The starting design is a nanobody (VHH) set against strands and loops of a heavy-metal-associated domain-containing protein from Bacteroidota. All structures and binding outcomes here are computed, not measured.

Target sequence: MVKVFKTDVAYTEKAKHIVHHLLQKYPYLCINFDLEDEDKIMRIEGTFFKAADIIHCLKEQGHCCVDLPIDLE

Starting nanobody: EVQLVESGGGLVKPGGSLRLSCAASGFTLSDNFNFWFRQAPGKEREFVSAILASGSIYYADSVKGRFTISRDNAKNSLYLQMNSLRAEDTAVYYCVTLMVDGGEGTDYWGQGTLVTVSS

Backbone model:
Amino acid sequence: MVKVFKTDVAYTEKAKHIVHHLLQKYPYLCINFDLEDEDKIMRIEGTFFKAADIIHCLKEQGHCCVDLPIDLE
Amino acid sequence: EVQLVESGGGLVKPGGSLRLSCAASGFTLSDNFNFWFRQAPGKEREFVSAILASGSIYYADSVKGRFTISRDNAKNSLYLQMNSLRAEDTAVYYCVTLMVDGGEGTDYWGQGTLVTVSS
Repeated sequence: MVKVFKTDVAYTEKAKHIVHHLLQKYPYLCINFDLEDEDKIMRIEGTFFKAADIIHCLKEQGHCCVDLPIDLE
Repeated sequence: EVQLVESGGGLVKPGGSLRLSCAASGFTLSDNFNFWFRQAPGKEREFVSAILASGSIYYADSVKGRFTISRDNAKNSLYLQMNSLRAEDTAVYYCVTLMVDGGEGTDYWGQGTLVTVSS
């Protein structure tokens, strides 16, 4: 399952921190940011996660996160 | 008033091609997230393709390599070129726009256009 999110994460160091934080909770996910995309795309591949929980995690880090209705794989 | 009007559906034989169009009014397509979805009889709505405000493009695996999404900003229109059509592509196709404001998304749907792929 691949989920795609629009975020407001602008900086590589913050993106790395968020990835690290998410992997502490979800060590089985593959998480990548595309910060060159103006929509600051975050892609998450894996199983056993809910988009709502991901959105909540980013909100705790001070960032907006919108689940895009894109269904890959 | 936000409006999305699809056109270009019809009956086509397997292996054929169709081009769907979506005319948008009341807003600017390229400021928002644009999608094609489809719904086959008795099935749930299914993601087909997306083009983001940034211009990034996504395809469902089932259509990748056969379908091409595009956007003409001057005409405020979204297109779906469908090639190598198969019976399983038979569905009503919807033009969809997601507008994101303050971290909240609102989606708008067109009326749909029917594509039938049949011998």

Numbering is sequential along each chain, with no antibody scheme. Binder F33, F35, F37, F47, A50, L52 and Y58 cover a hydrophobic patch centred on the target's L68, P69 and I70. In CDR2, S54 and S56 hydrogen-bond to an acidic target loop, D37 to D39, while V100 in CDR3 rests on target K6 and V66. Each mutant is built on, and compared with, the best design so far: the incumbent.

## Mutant 1

What does L52F+A53R+S54G do in CDR2?

Predicted affinity falls. F52 adds contact with target V4, and R53 forms salt bridges with target E38 and D39, though near the positive K6. Binder positions 54 and 56 lose their hydrogen bonds to the acidic loop, which may outweigh those gains.

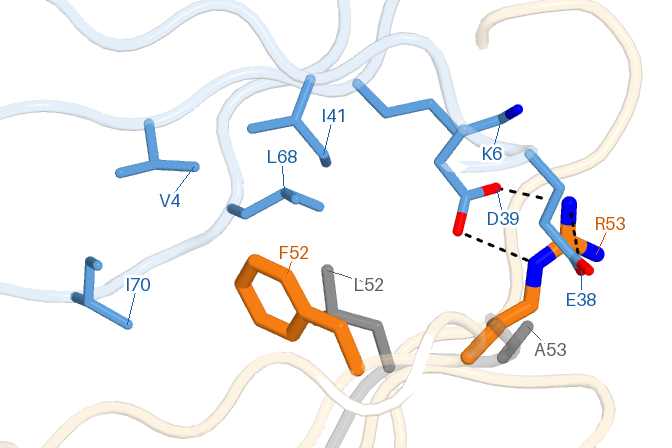
L52F+A53R (old side chains gray, new orange) among target residues (blue) including V4, E38 and D39. The close-ups each come from a single predicted structure, whose polar contacts are dashed; the description keeps to bonds found in a majority of the models.

## Mutant 2

How does A53Y+L98Y+V100I fare across CDR2 and CDR3?

A much weaker binder is expected. Originally A53 grazes target D39, L98 grazes target L68 and P69, and V100 meets target K6 and V66. Larger side chains may crowd these sites, but the mutant cannot be placed reliably.

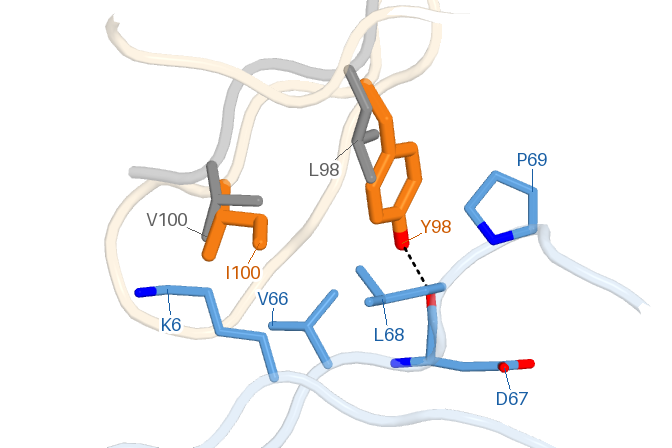
L98Y+V100I beside target K6, V66, L68 and P69.

## Mutant 3

What follows from F35M in CDR1?

Predicted affinity falls sharply. F35 lies against target P69 and I70, and with methionine the binding geometry becomes uncertain. A flexible chain probably cannot replace the flat ring against proline.

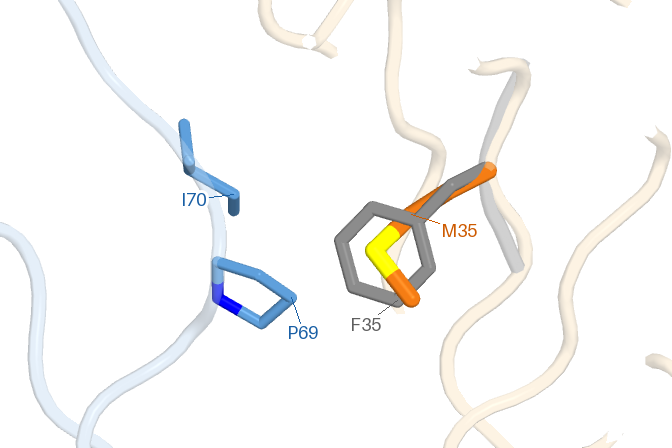
F35M beside target P69 and I70.

## Mutant 4

Does I57T in CDR2 matter?

It is expected to be a weaker binder. Neither side chain steadily touches the target, but binder L52 loses contact with target L68, so the effect may be indirect.

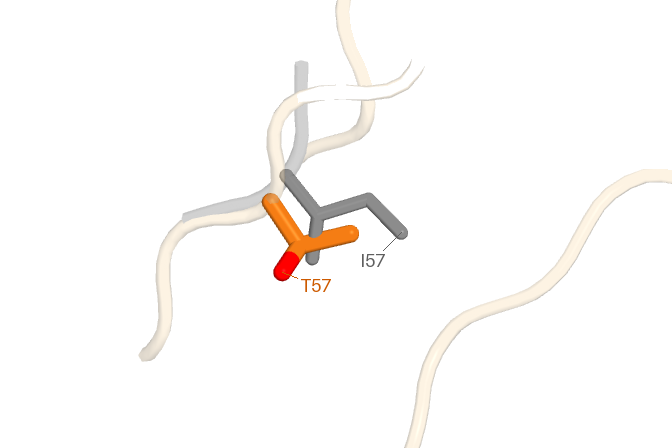
I57T, with no target residue close enough to draw.

## Mutant 5

What does A53P do in CDR2?

Predicted affinity rises, making this the incumbent. Proline, like alanine, only brushes target D39. Binder S54 loses its hydrogen bonds to D39, and L52 its contact with target L68, so contacts do not explain the gain. Proline may stiffen the loop.

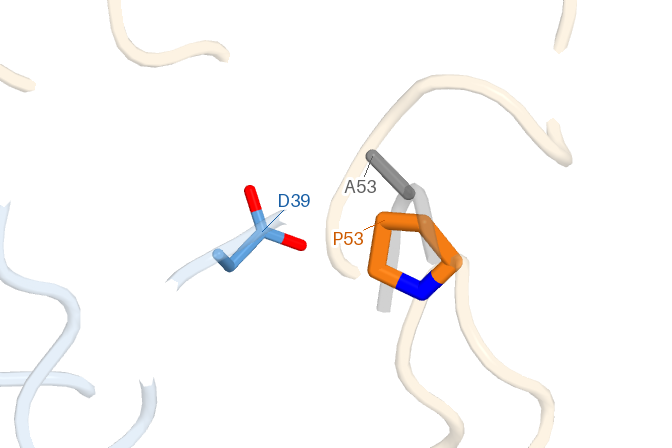
A53P beside target D39.

## Mutant 6

How does F33Y+S54G+V100I, spanning all three CDRs, compare?

Predicted affinity falls steeply. Y33 gains a hydrogen bond to target D39, but neither it nor I100 retains contact with target K6. G54 gives up the hydrogen bond to target D37, although binder S56 makes one and L98 settles against target P69. No substitution can be blamed alone.

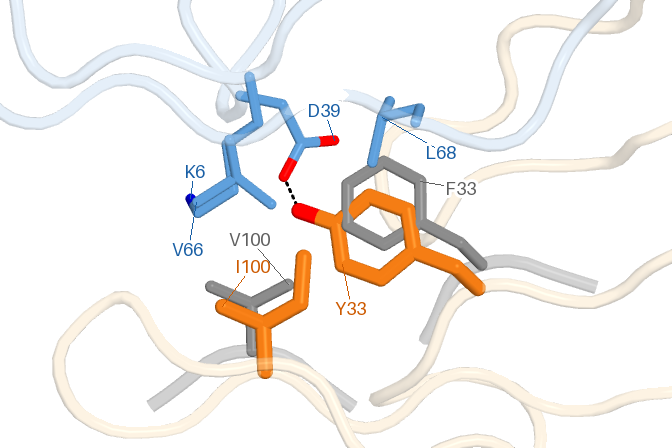
F33Y+V100I with target K6, D39, V66 and L68.

## Mutant 7

What happens with Y58R in CDR2?

This mutant is expected to be a far weaker binder. The incumbent's Y58 covers target V4, I70 and L72 and hydrogen-bonds to target R43. Arginine yields no dependable pose; its charge plausibly suits neither the hydrophobic patch nor R43.

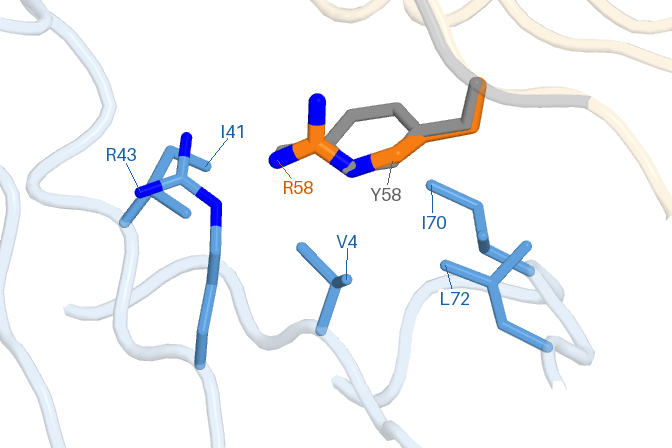
Y58R laid onto the earlier pose, near target V4, R43, I70 and L72.

## Mutant 8

What comes of G103S in CDR3?

A stronger binder is expected, and S103 joins P53 in the incumbent. Glycine only skims target C64 and V66, whereas serine sits against C64, perhaps filling a small gap.

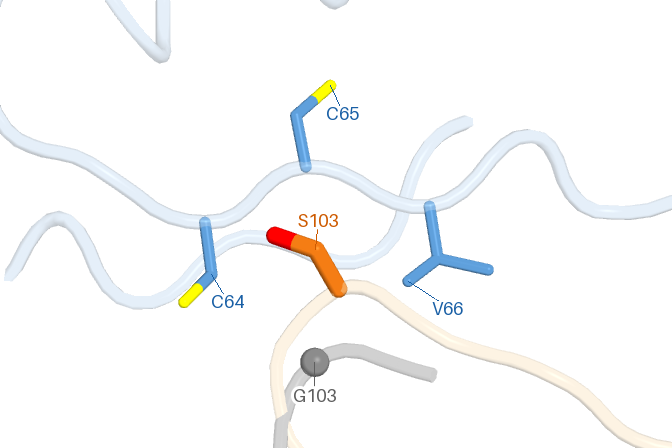
G103S beside target C64, C65 and V66.

## Mutant 9

Does D101E in CDR3 make a difference?

Predicted affinity is essentially unchanged, so the incumbent stays. Neither acidic side chain makes lasting contact with the target, which likely makes the extra length unimportant.

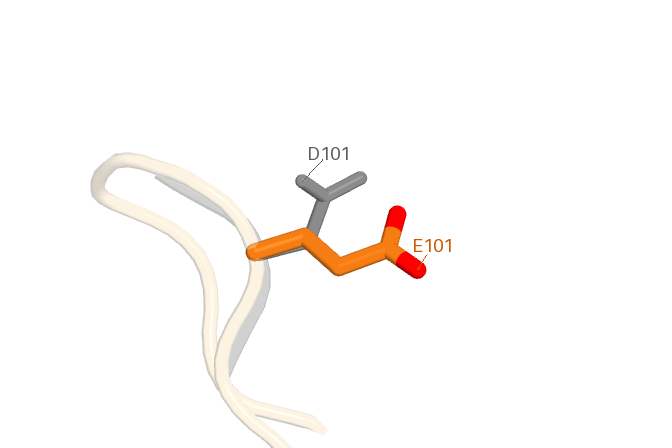
D101E, with no target residue near enough to show.

## Mutant 10

How does A50S+Y58G+S103T fare in CDR2 and CDR3?

Predicted affinity falls a long way. In the incumbent, A50 and Y58 both meet target I70, and S103 meets target C64; the mutant's placement is uncertain. Losing the tyrosine ring is a plausible cause, though not isolated here.

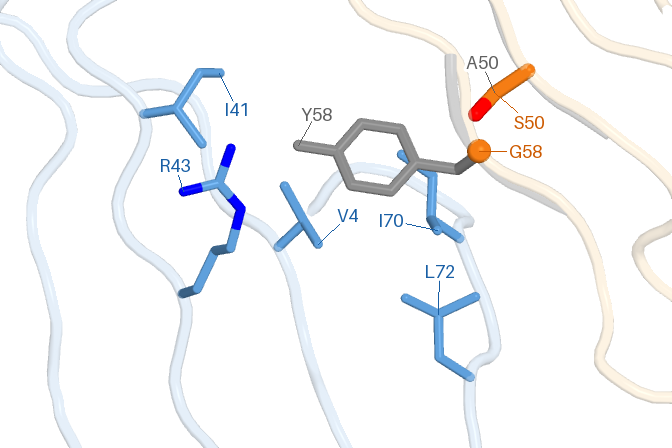
A50S+Y58G laid onto the earlier pose, near target V4, R43 and I70.

## Mutant 11

What does P53R+D101E+D107E do in the same loops?

Predicted affinity rises, and all three substitutions enter the incumbent. Where proline grazes target E38 and D39, R53 forms salt bridges with both, despite target K6 nearby. E101 makes no steady contact, and E107 just reaches target P69. The salt bridges may drive the gain, with binder S54 retained this time, unlike in mutant 1.

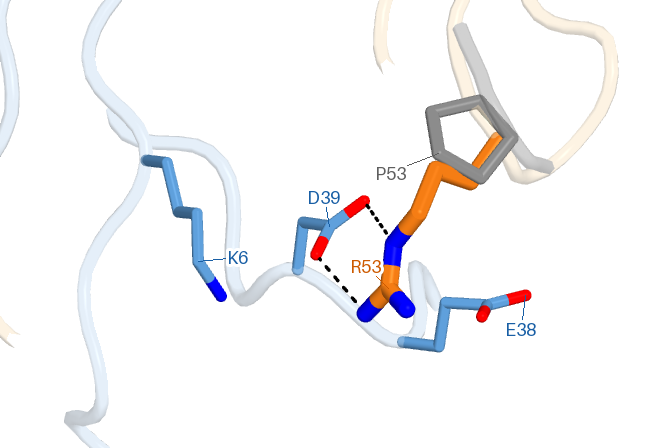
P53R with target K6, E38 and D39.

## Mutant 12

What about F33Y alone in CDR1?

It is expected to be a much weaker binder. Tyrosine keeps phenylalanine's contacts with target K6, D39 and L68 and adds a hydrogen bond to D39. Binder L52 and S56 regain contacts, while R53 stops packing against target E38. These shifts hardly explain so large a loss; burying a hydroxyl may be costly.

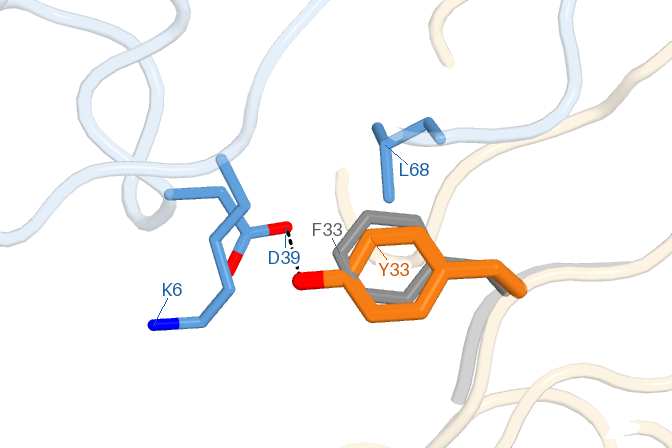
F33Y with target K6, D39 and L68.

## Mutant 13

Where does A50V+R53T+L98S, in CDR2 and CDR3, lead?

Predicted affinity falls heavily, and no trustworthy pose emerges. Threonine cannot reproduce R53's salt bridges, valine may crowd target I70, and serine replaces a leucine bordering target L68 and P69. Any of these could contribute.

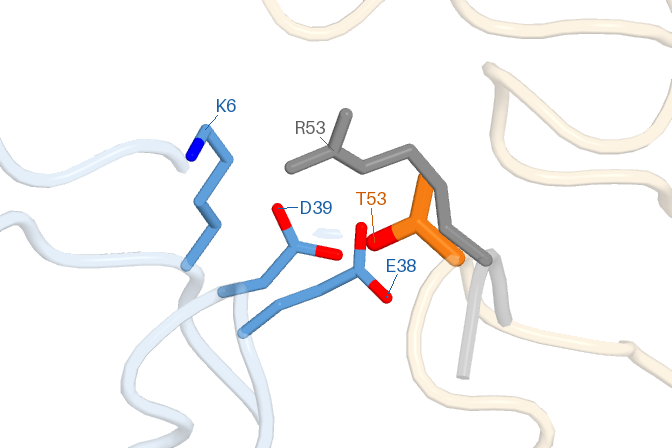
R53T laid onto the earlier pose, near target K6, E38 and D39.

## Mutant 14

How does F33S+F35I+Y58R fare in CDR1 and CDR2?

A far weaker binder is expected. The rings covering target L68, P69 and I70 disappear from these positions, and the new contacts cannot be assigned. Y58R is already damaging alone, so the other two cannot be judged separately.

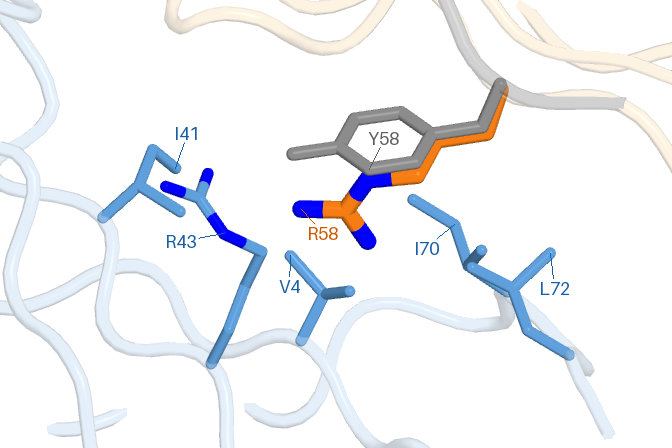
Y58R laid onto the earlier pose, with target V4, I41, R43 and I70.

## Mutant 15

What is the effect of S56R in CDR2?

Predicted affinity holds about level, and the incumbent keeps S56. Arginine trades a glancing contact with target D37 for one with target D34, forming no salt bridge. Binder Y58 loses its hydrogen bond to target R43, hinting that its ring matters more than that bond.

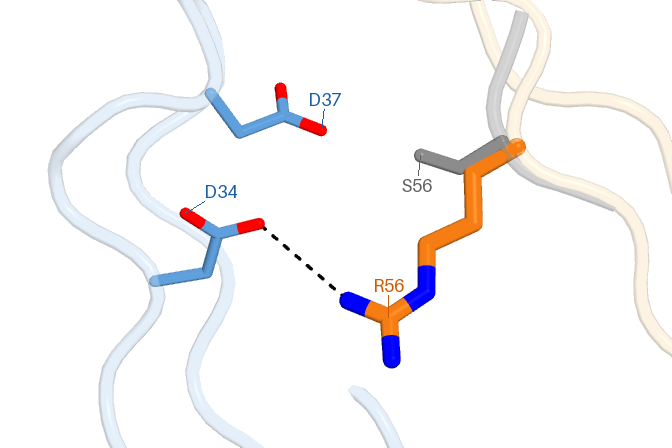
S56R beside target D34 and D37.

## Mutant 16

What does R53S do in CDR2?

Predicted affinity falls. A hydrogen bond to target D39 replaces the salt bridges to E38 and D39, and added contacts from binder L52, S54 and S56 apparently fail to compensate. This single substitution supports a contribution from arginine itself.

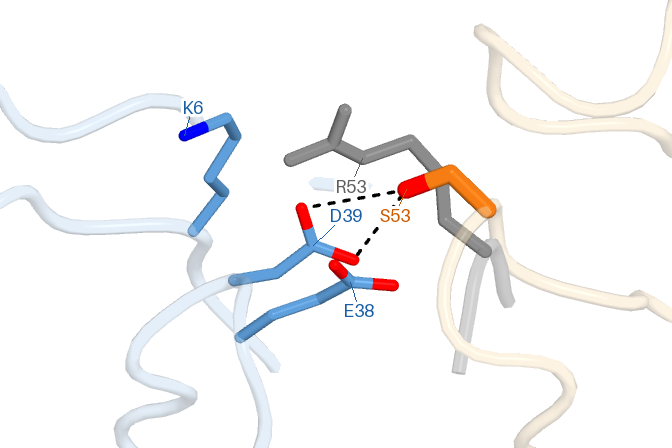
R53S with target K6, E38 and D39.

## The overall best

Mutant 11 is the best design and is expected to be a far stronger binder than the start, from which it differs by A53R+D101E+G103S+D107E.

Final nanobody: EVQLVESGGGLVKPGGSLRLSCAASGFTLSDNFNFWFRQAPGKEREFVSAILRSGSIYYADSVKGRFTISRDNAKNSLYLQMNSLRAEDTAVYYCVTLMVEGSEGTEYWGQGTLVTVSS

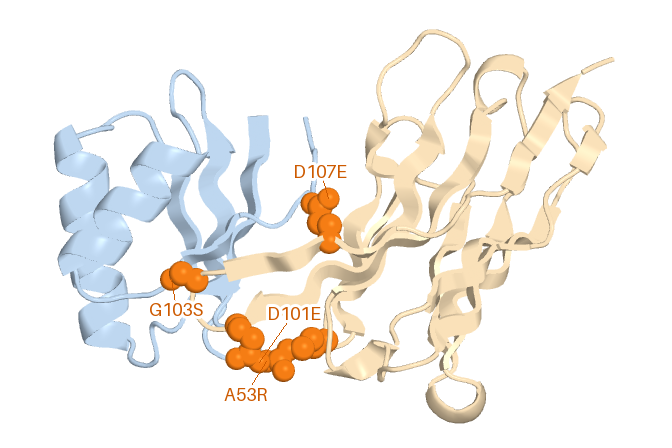
The final complex, target pale blue and binder pale orange, with side chains that differ from the start as orange spheres.

## What this target wants

The predictions favor an aromatic binder surface over the target's L68 to L72 stretch. Single substitutions support phenylalanine at 33 and 35 and tyrosine at 58. Binder F37, F47, A50, L52 and V100 complete the hydrophobic contact, though none is tested alone.

At the target's acidic loop, the favored binder pairs R53, for salt bridges to E38 and D39, with S54, for a hydrogen bond to D37. Serine is preferred to glycine at binder position 103, while S56R and D101E appear neutral.

The predictions argue against removing the rings at 35 or 58, adding a hydroxyl at 33, or placing threonine at 57. Glycine at 54 is also suspect, although it appears only alongside other substitutions.